Fitting a minibinder to the ribosome-associated translation inhibitor RaiA

Oily side chains gain from being buried, while charged ones resist leaving water unless they find a partner. This site on RaiA, a ribosome-associated translation inhibitor from the Patescibacteria group, mixes both kinds across helices, strands and loops, so a binder has to negotiate shape and charge together. None of the binders here was made or tested, and all structures and outcomes are computed.

The target sequence, possibly one domain of the protein: MNINIKGTGIELIPEIYNYLSKKLSALGKFVTDDDTGACANVEIGKTTNKQKNGEIFFTEINFTVRGIDSRVKAYGDSLMSSMDKAKDLALEKLRTEKDKLTSH

The starting binder, 93 residues long: SKREILKEAAEKVLKASKKDLEKAVKDFIKTYKKIKKEDPDLEDEAKVILHLIFKNLEAFVEYYEELKDEEGISEEVIAIYVYAKRQIEKALN

In silico complex, binder last:
Amino acid sequence: MNINIKGTGIELIPEIYNYLSKKLSALGKFVTDDDTGACANVEIGKTTNKQKNGEIFFTEINFTVRGIDSRVKAYGDSLMSSMDKAKDLALEKLRTEKDKLTSH
Amino acid sequence: SKREILKEAAEKVLKASKKDLEKAVKDFIKTYKKIKKEDPDLEDEAKVILHLIFKNLEAFVEYYEELKDEEGISEEVIAIYVYAKRQIEKALN
């Protein structure tokens, strides 16, 4: 699965980029080897909206698996919490889509 | 495990209120220095986490500076975050 990460309002130095990419590799759990077009475009950064609860970080994941495009977005009080929440939302969508394909 | 201790210390920094932030940062830096000395397998991960904490604190300093007159954020709160950011930055050198 090809994973691309973009920082918004926050510089992603190579060490951070590699660390986040490794964590996001979990998205490949529900991707089969024959899905060579599977990809995820991840935007992680600081929101411009005032979040009164201090959740000033966001992660948005746009992903294509089995030719189906999906999008999730989450907010958090840290870069990692927003990313972990968005990753969990994406994994739940991927699990649900897999279950639909195998239900009978 | 030492990885679990590192992650727990980092989480305490990231979730700390203003009252707890200085202690959480001191405890994390102590954990980082111990790993750097004793566990080379975790040093790279610990350093990346130190960078992530720096970026988080930097973002909150900017956020509070923008809100200080509107939300009643005191200069003392901002100074707490600036000091914490500088301590993390010093550990990165």

The binder meets RaiA mainly through its third helix, with a little help from its first. Each candidate carries one or two swaps and is compared with the baseline, the best design so far.

What do K55I and A59Y do together? Binder K55 rests against target I10, and binder A59 against target F57. Result: computed binding goes down sharply. I55 touches target I10 and L79, and Y59 touches K46 and F57. Those contacts do not explain the loss. Tyrosine may crowd a space suited to alanine, but neither swap is isolated.

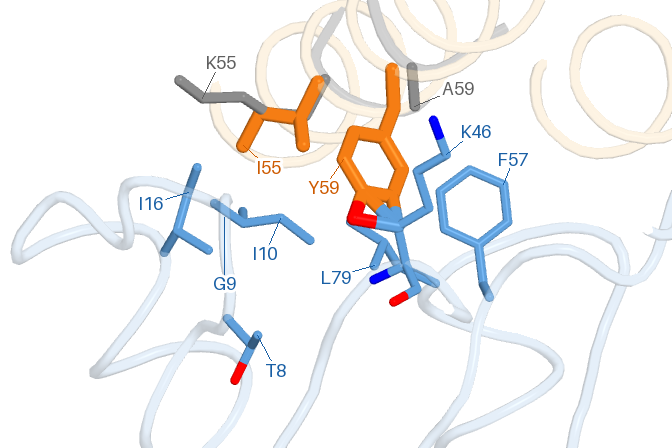
K55I and A59Y near target I10, K46, F57 and L79, with old side chains gray, new ones orange and target residues blue. These views use one predicted model apiece and draw its polar contacts as dashes; the text goes by what most predictions agree on, which may be fewer bonds.

What about D44S, at a binder aspartate with no steady target contact? Result: predicted affinity decreases. Serine finds no partner either, but binder H51 trades target I16 for E15, and binder K55 trades I10 for I13. The helix may be sitting differently, though the cause is unclear.

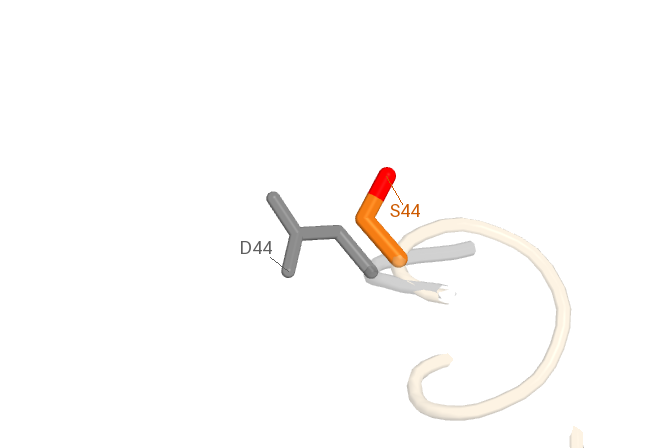
The D44S swap, with no target residue close enough to draw.

How does L52M fare alongside Y63R? Binder L52 nestles among target I16, Y19 and M80, while binder Y63 lies against target I56 and hydrogen-bonds to the backbone of Q51. Result: this candidate is far less likely to bind, by the model, and cannot be placed reliably on the target. Methionine is floppier than leucine, and arginine brings positive charge to a lysine-rich loop. Either could be responsible.

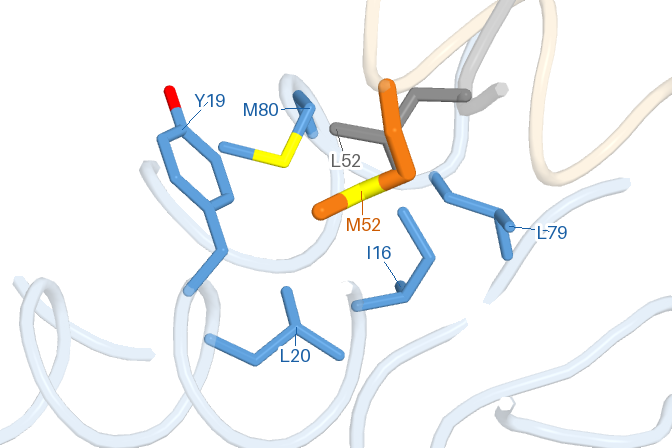
L52M beside target I16, Y19, L20, L79 and M80.

What happens with N56Y? The binder's asparagine touches target F57 and S78 and hydrogen-bonds to the backbone of L79. Result: the swap is computed to be strongly unfavorable, leaving the binder's position uncertain. A rigid aromatic ring probably cannot fit where the small amide reaches the target's backbone.

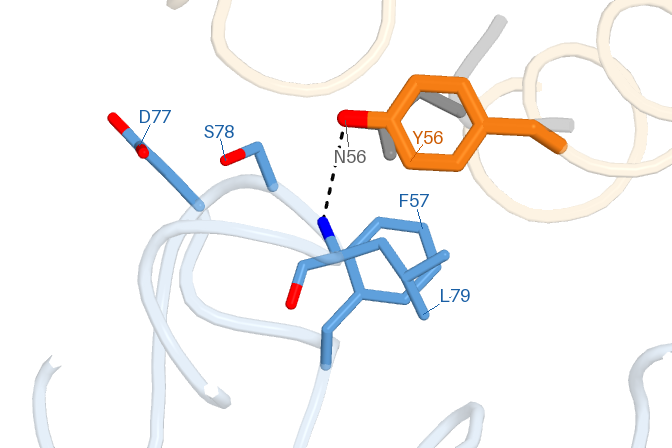
N56Y beside target F57, D77, S78 and L79.

What comes of pairing E62M with E70A? Binder E62 forms a salt bridge with target K46, and binder E70 forms one with target K50. Result: the modelled interface deteriorates badly, and no dependable arrangement of the two proteins emerges. Removing the lysines' negative partners is the likely cause, although this pair cannot show how much each matters.

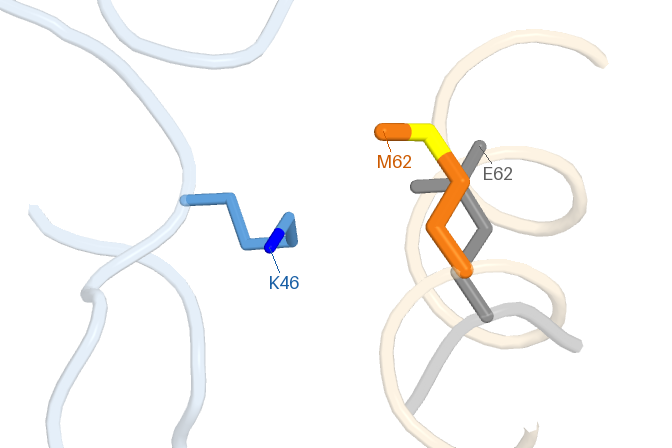
E62M beside target K46.

How does L52I compare? It rearranges the same atoms that binder L52 sets against target I16, Y19 and M80. Result: computed binding goes down. Isoleucine keeps Y19 and M80 but loses I16, and binder H51 and K55 shift as they did with D44S. Branching closer to the backbone seems to suit this hydrophobic patch less well.

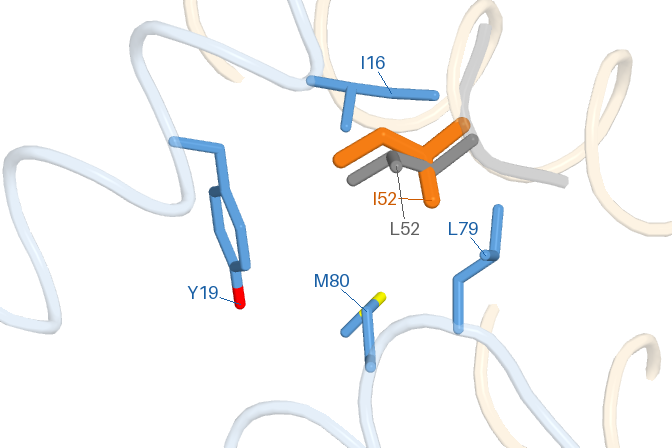
L52I beside target I16, Y19, L79 and M80.

What is the effect of F60A, where the binder's phenylalanine lies against target I56 and F57? Result: predicted affinity decreases steeply, and the model is unsure where the binder sits. Alanine's methyl group presumably leaves bare much of the hydrophobic surface that the ring covers.

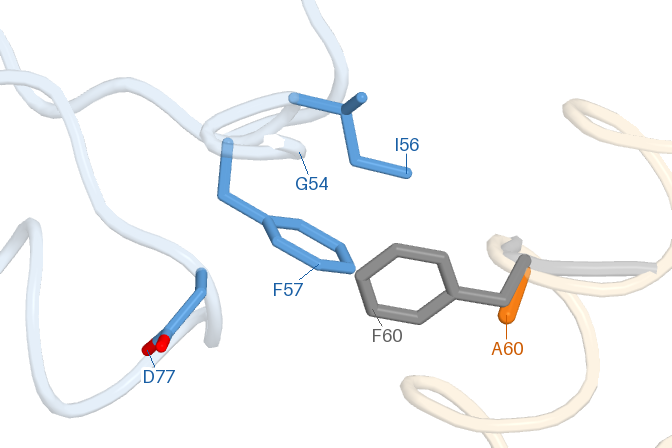
F60A, laid onto the baseline's pose, beside target G54, I56, F57 and D77.

What does E62L do on its own? It replaces the binder glutamate that pairs with target K46. Result: the model finds the candidate much less likely to bind and offers no trustworthy placement. Changing this position alone is enough for a large loss. With both leucine and methionine faring poorly, K46 appears to need an opposite charge here.

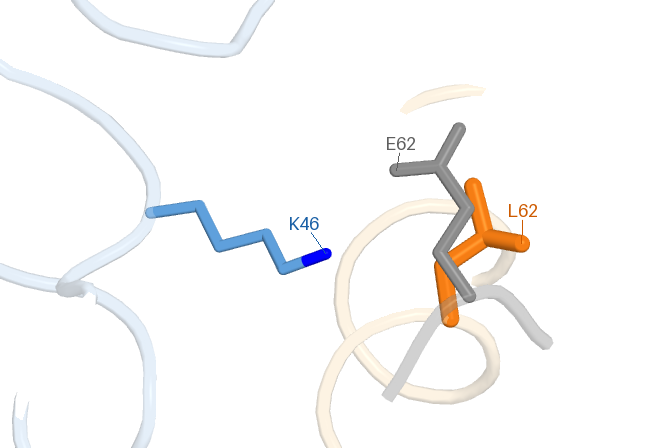
E62L beside target K46.

Where does V48A lead? Binder V48 presses against target E15 and Y19. Result: the modelled interface improves, and this candidate becomes the baseline. A48 stays on Y19, and neighboring binder I49 now reaches that ring too. The smaller side chain may let the helices settle closer together, and alanine also favors a helical backbone more than valine does.

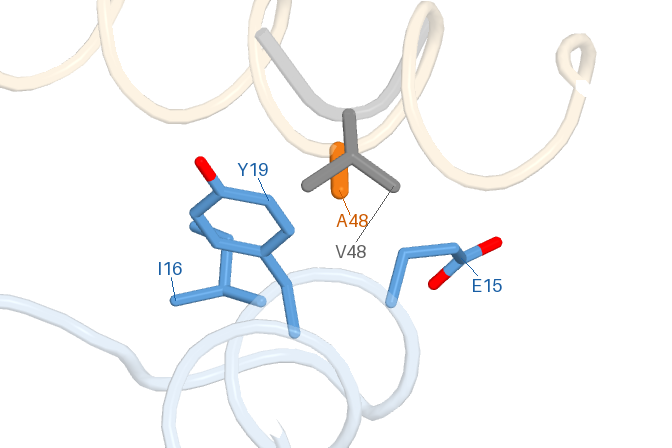
V48A beside target E15, I16 and Y19.

What follows from K47N plus A59E? Binder K47 has no steady contact, and binder A59 now touches target K46 and F57. Result: computed binding falls a long way, with no clear docking position. Forcing a charged group against F57 is a plausible cost, though asparagine, a weak helix former, could also contribute.

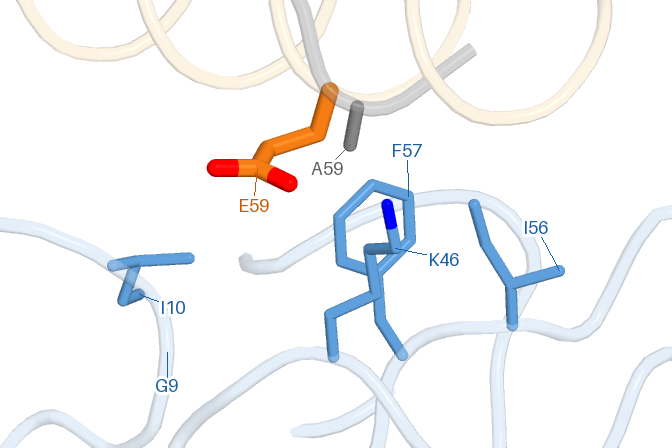
A59E beside target G9, I10, K46, I56 and F57.

How do L14N and K55Y work as a pair? Binder L14, on the first helix, touches target S78, while binder K55 leans on target I16 in this baseline. Result: predicted affinity increases, and both swaps are carried forward.

N14 still meets S78. Y55 spreads over target I10, E11 and I16 and hydrogen-bonds to the backbone of E11, while binder D44 and K47 come into contact with target E15. Tyrosine can cover hydrophobic surface and donate a hydrogen bond at once, which isoleucine at this position cannot. That is an appealing explanation, but the credit belongs to the pair.

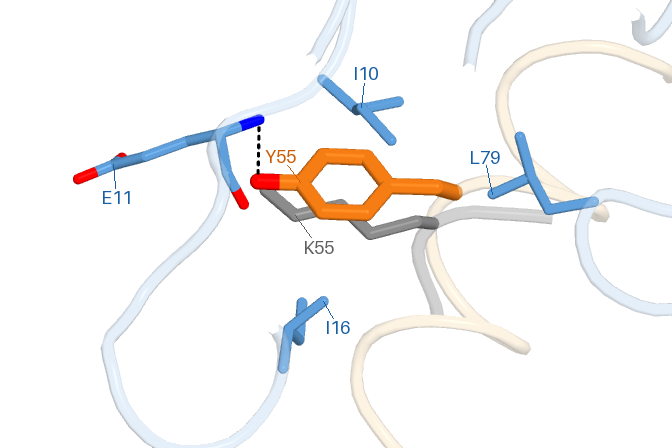
K55Y beside target I10, E11, I16 and L79.

What changes with E58Q? In the new baseline, binder E58 also forms a salt bridge with target K46. Result: computed binding stays about level, so the baseline stands. The neutral glutamine only grazes K46. This salt bridge looks dispensable, perhaps because binder E62 remains available to the same lysine.

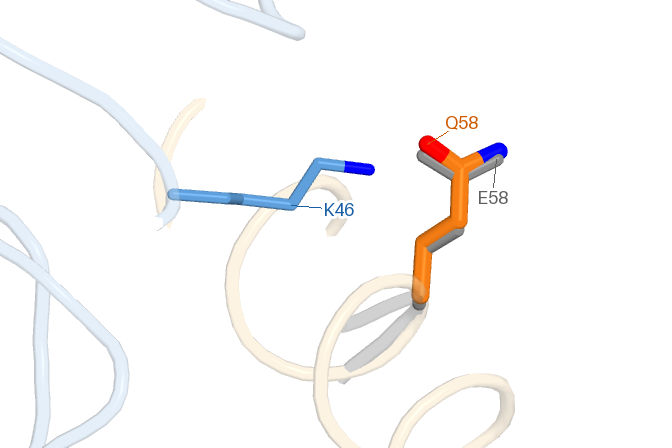
E58Q beside target K46.

How does F60V turn out? It puts a branched hydrophobic residue in place of the binder ring that covers target I56 and F57. Result: the swap is computed to be unfavorable. Valine hardly reaches either residue. Binder N56 gains contact with target L79, but binder Y63 stops resting against Q51, and the salt bridges from binder E58 to K46 and binder E71 to K52 vanish. Taken with alanine, this suggests that the position needs bulk as well as oiliness.

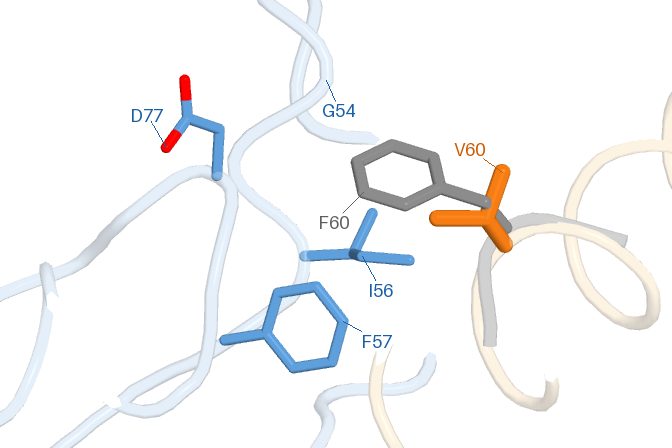
F60V beside target G54, I56, F57 and D77.

What about N56Q combined with E71I? Binder N56 touches target F57 and S78 and bonds to the L79 backbone, while binder E71 makes a salt bridge with target K52. Result: predicted affinity is essentially unchanged, and neither swap is kept. Q56 preserves the hydrogen bond and those contacts, and also rests against L79. I71 touches K52 without a charge pair, and binder E58 loses its bridge to K46. Unlike tyrosine, a longer amide seems to fit at 56, though the two swaps could be offsetting each other.

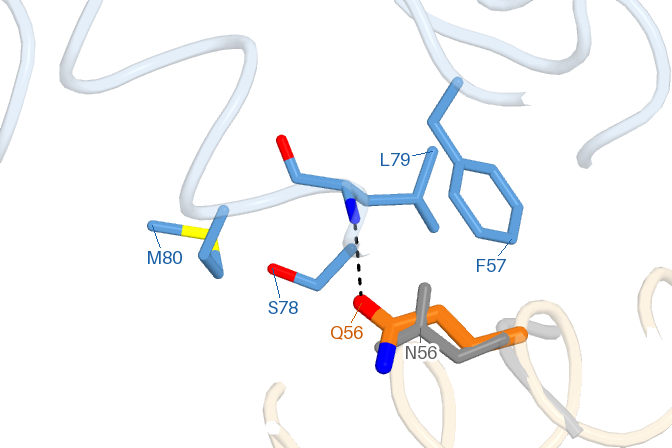
N56Q beside target F57, S78, L79 and M80.

What does K47S bring? Binder K47 now lies against target E15 and forms a salt bridge with it. Result: the candidate is about as likely to bind as the baseline, by the model, and is set aside. Serine hydrogen-bonds to E15, and binder E66 picks up contact with target K50. One polar interaction apparently substitutes for another. This also hints that A59E was the costlier partner of K47N, although that pair was tried on an earlier baseline.

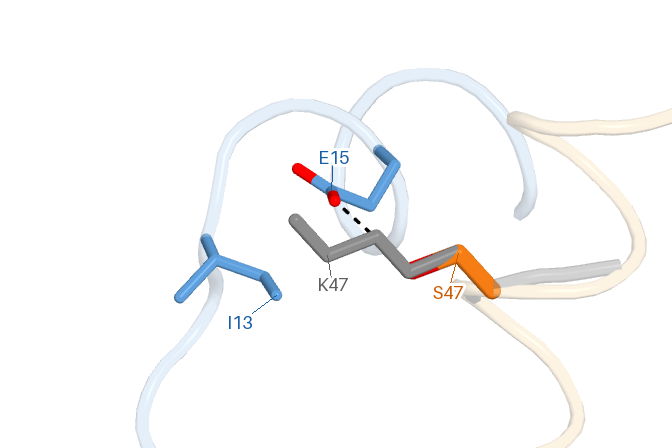
K47S beside target I13 and E15.

What is the outcome of A48F? The binder's alanine now sits against target E15, I16 and Y19. Result: the modelled interface deteriorates severely, and the complex has no reliable geometry. Alanine outperforms valine here and phenylalanine does far worse than alanine, so the gap between the helices probably has little room to spare.

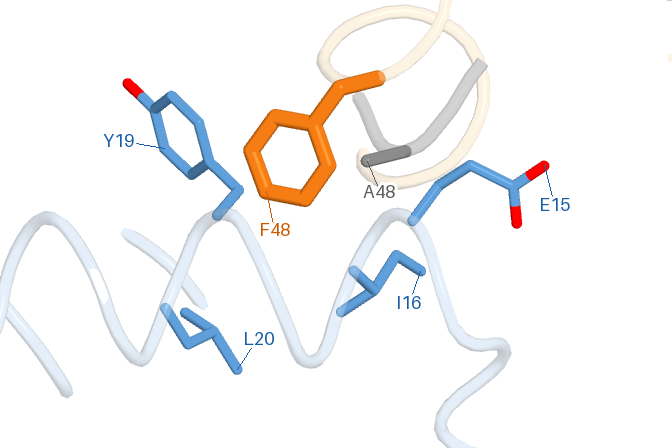
A48F beside target E15, I16, Y19 and L20.

What happens when K7E reverses a charge on the first helix? Binder K7 lies near the like-charged target K23 in the starting design, but has no steady contact in this baseline. Result: computed binding goes up, making this the new baseline. E7 forms a salt bridge with K23 and a hydrogen bond to target Y19. The gain likely comes from replacing an idle, possibly repelled lysine with a group that complements both residues.

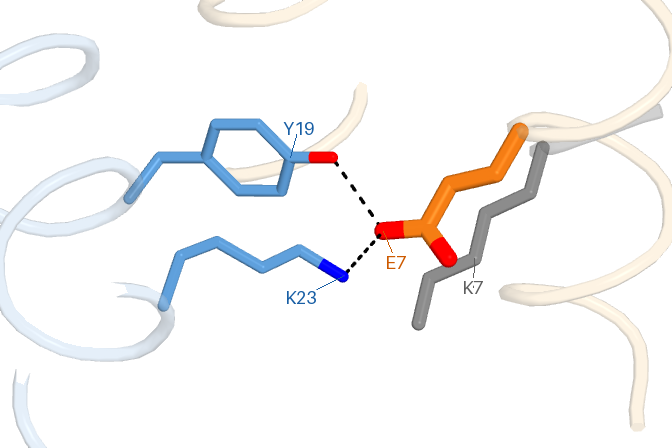
K7E beside target Y19 and K23.

How does N14D fare, where the binder's asparagine touches target S78? Result: the modelled interface is much the same, and asparagine stays. Aspartate keeps the contact with S78, suggesting that this spot is fairly indifferent to whether the side chain is an amide or an acid.

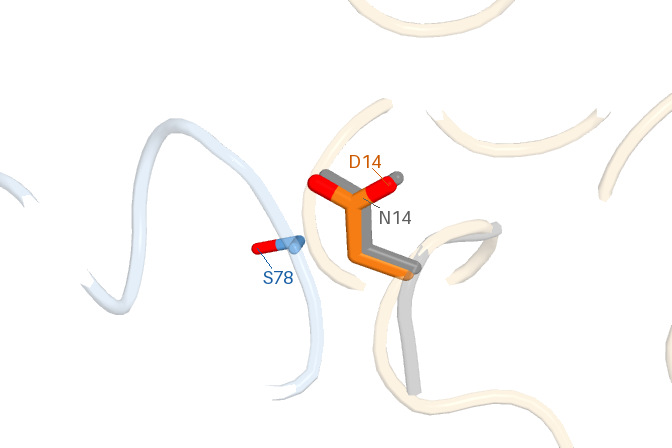
N14D beside target S78.

The best design overall carries K7E, L14N, V48A and K55Y. It is predicted to bind far better than the starting design, and its interface is modelled with confidence.

Its sequence: SKREILEEAAEKVNKASKKDLEKAVKDFIKTYKKIKKEDPDLEDEAKAILHLIFYNLEAFVEYYEELKDEEGISEEVIAIYVYAKRQIEKALN

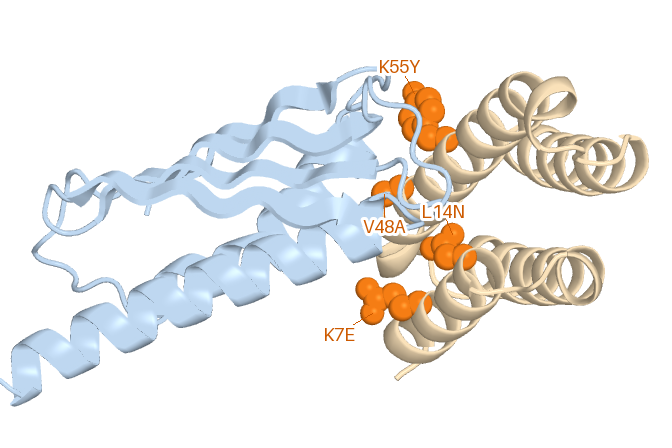
The final complex, with the target pale blue, the binder pale orange and side chains that differ from the start as orange spheres.

So what does RaiA want from a binder? The predictions favor closely fitted hydrophobic contacts along the third helix. Binder position 48 prefers a small alanine against the target helix bearing E15, I16 and Y19. Position 52 prefers leucine to isoleucine among target I16, Y19, L79 and M80, and position 60 does best with a large ring over target I56 and F57.

The model also favors well-placed polar groups: an amide at binder 56 for the target's L79 backbone, glutamate at 62 for target K46, and glutamate at 7 for target Y19 and K23. Tyrosine at 55, reaching the backbone of target E11, is favored in company with asparagine at 14. Binder A59, Y63 and E70 are sensible to retain, though each was changed only as part of a pair, and so is D44, for reasons that remain unclear. Positions 14, 47 and 58, and perhaps 71, look more forgiving.

The changes predicted to cost most, and so the ones to avoid, are aromatic bulk at binder 48 or 56, shrinking the ring at 60, and trading the acid at 62 for a hydrophobic side chain.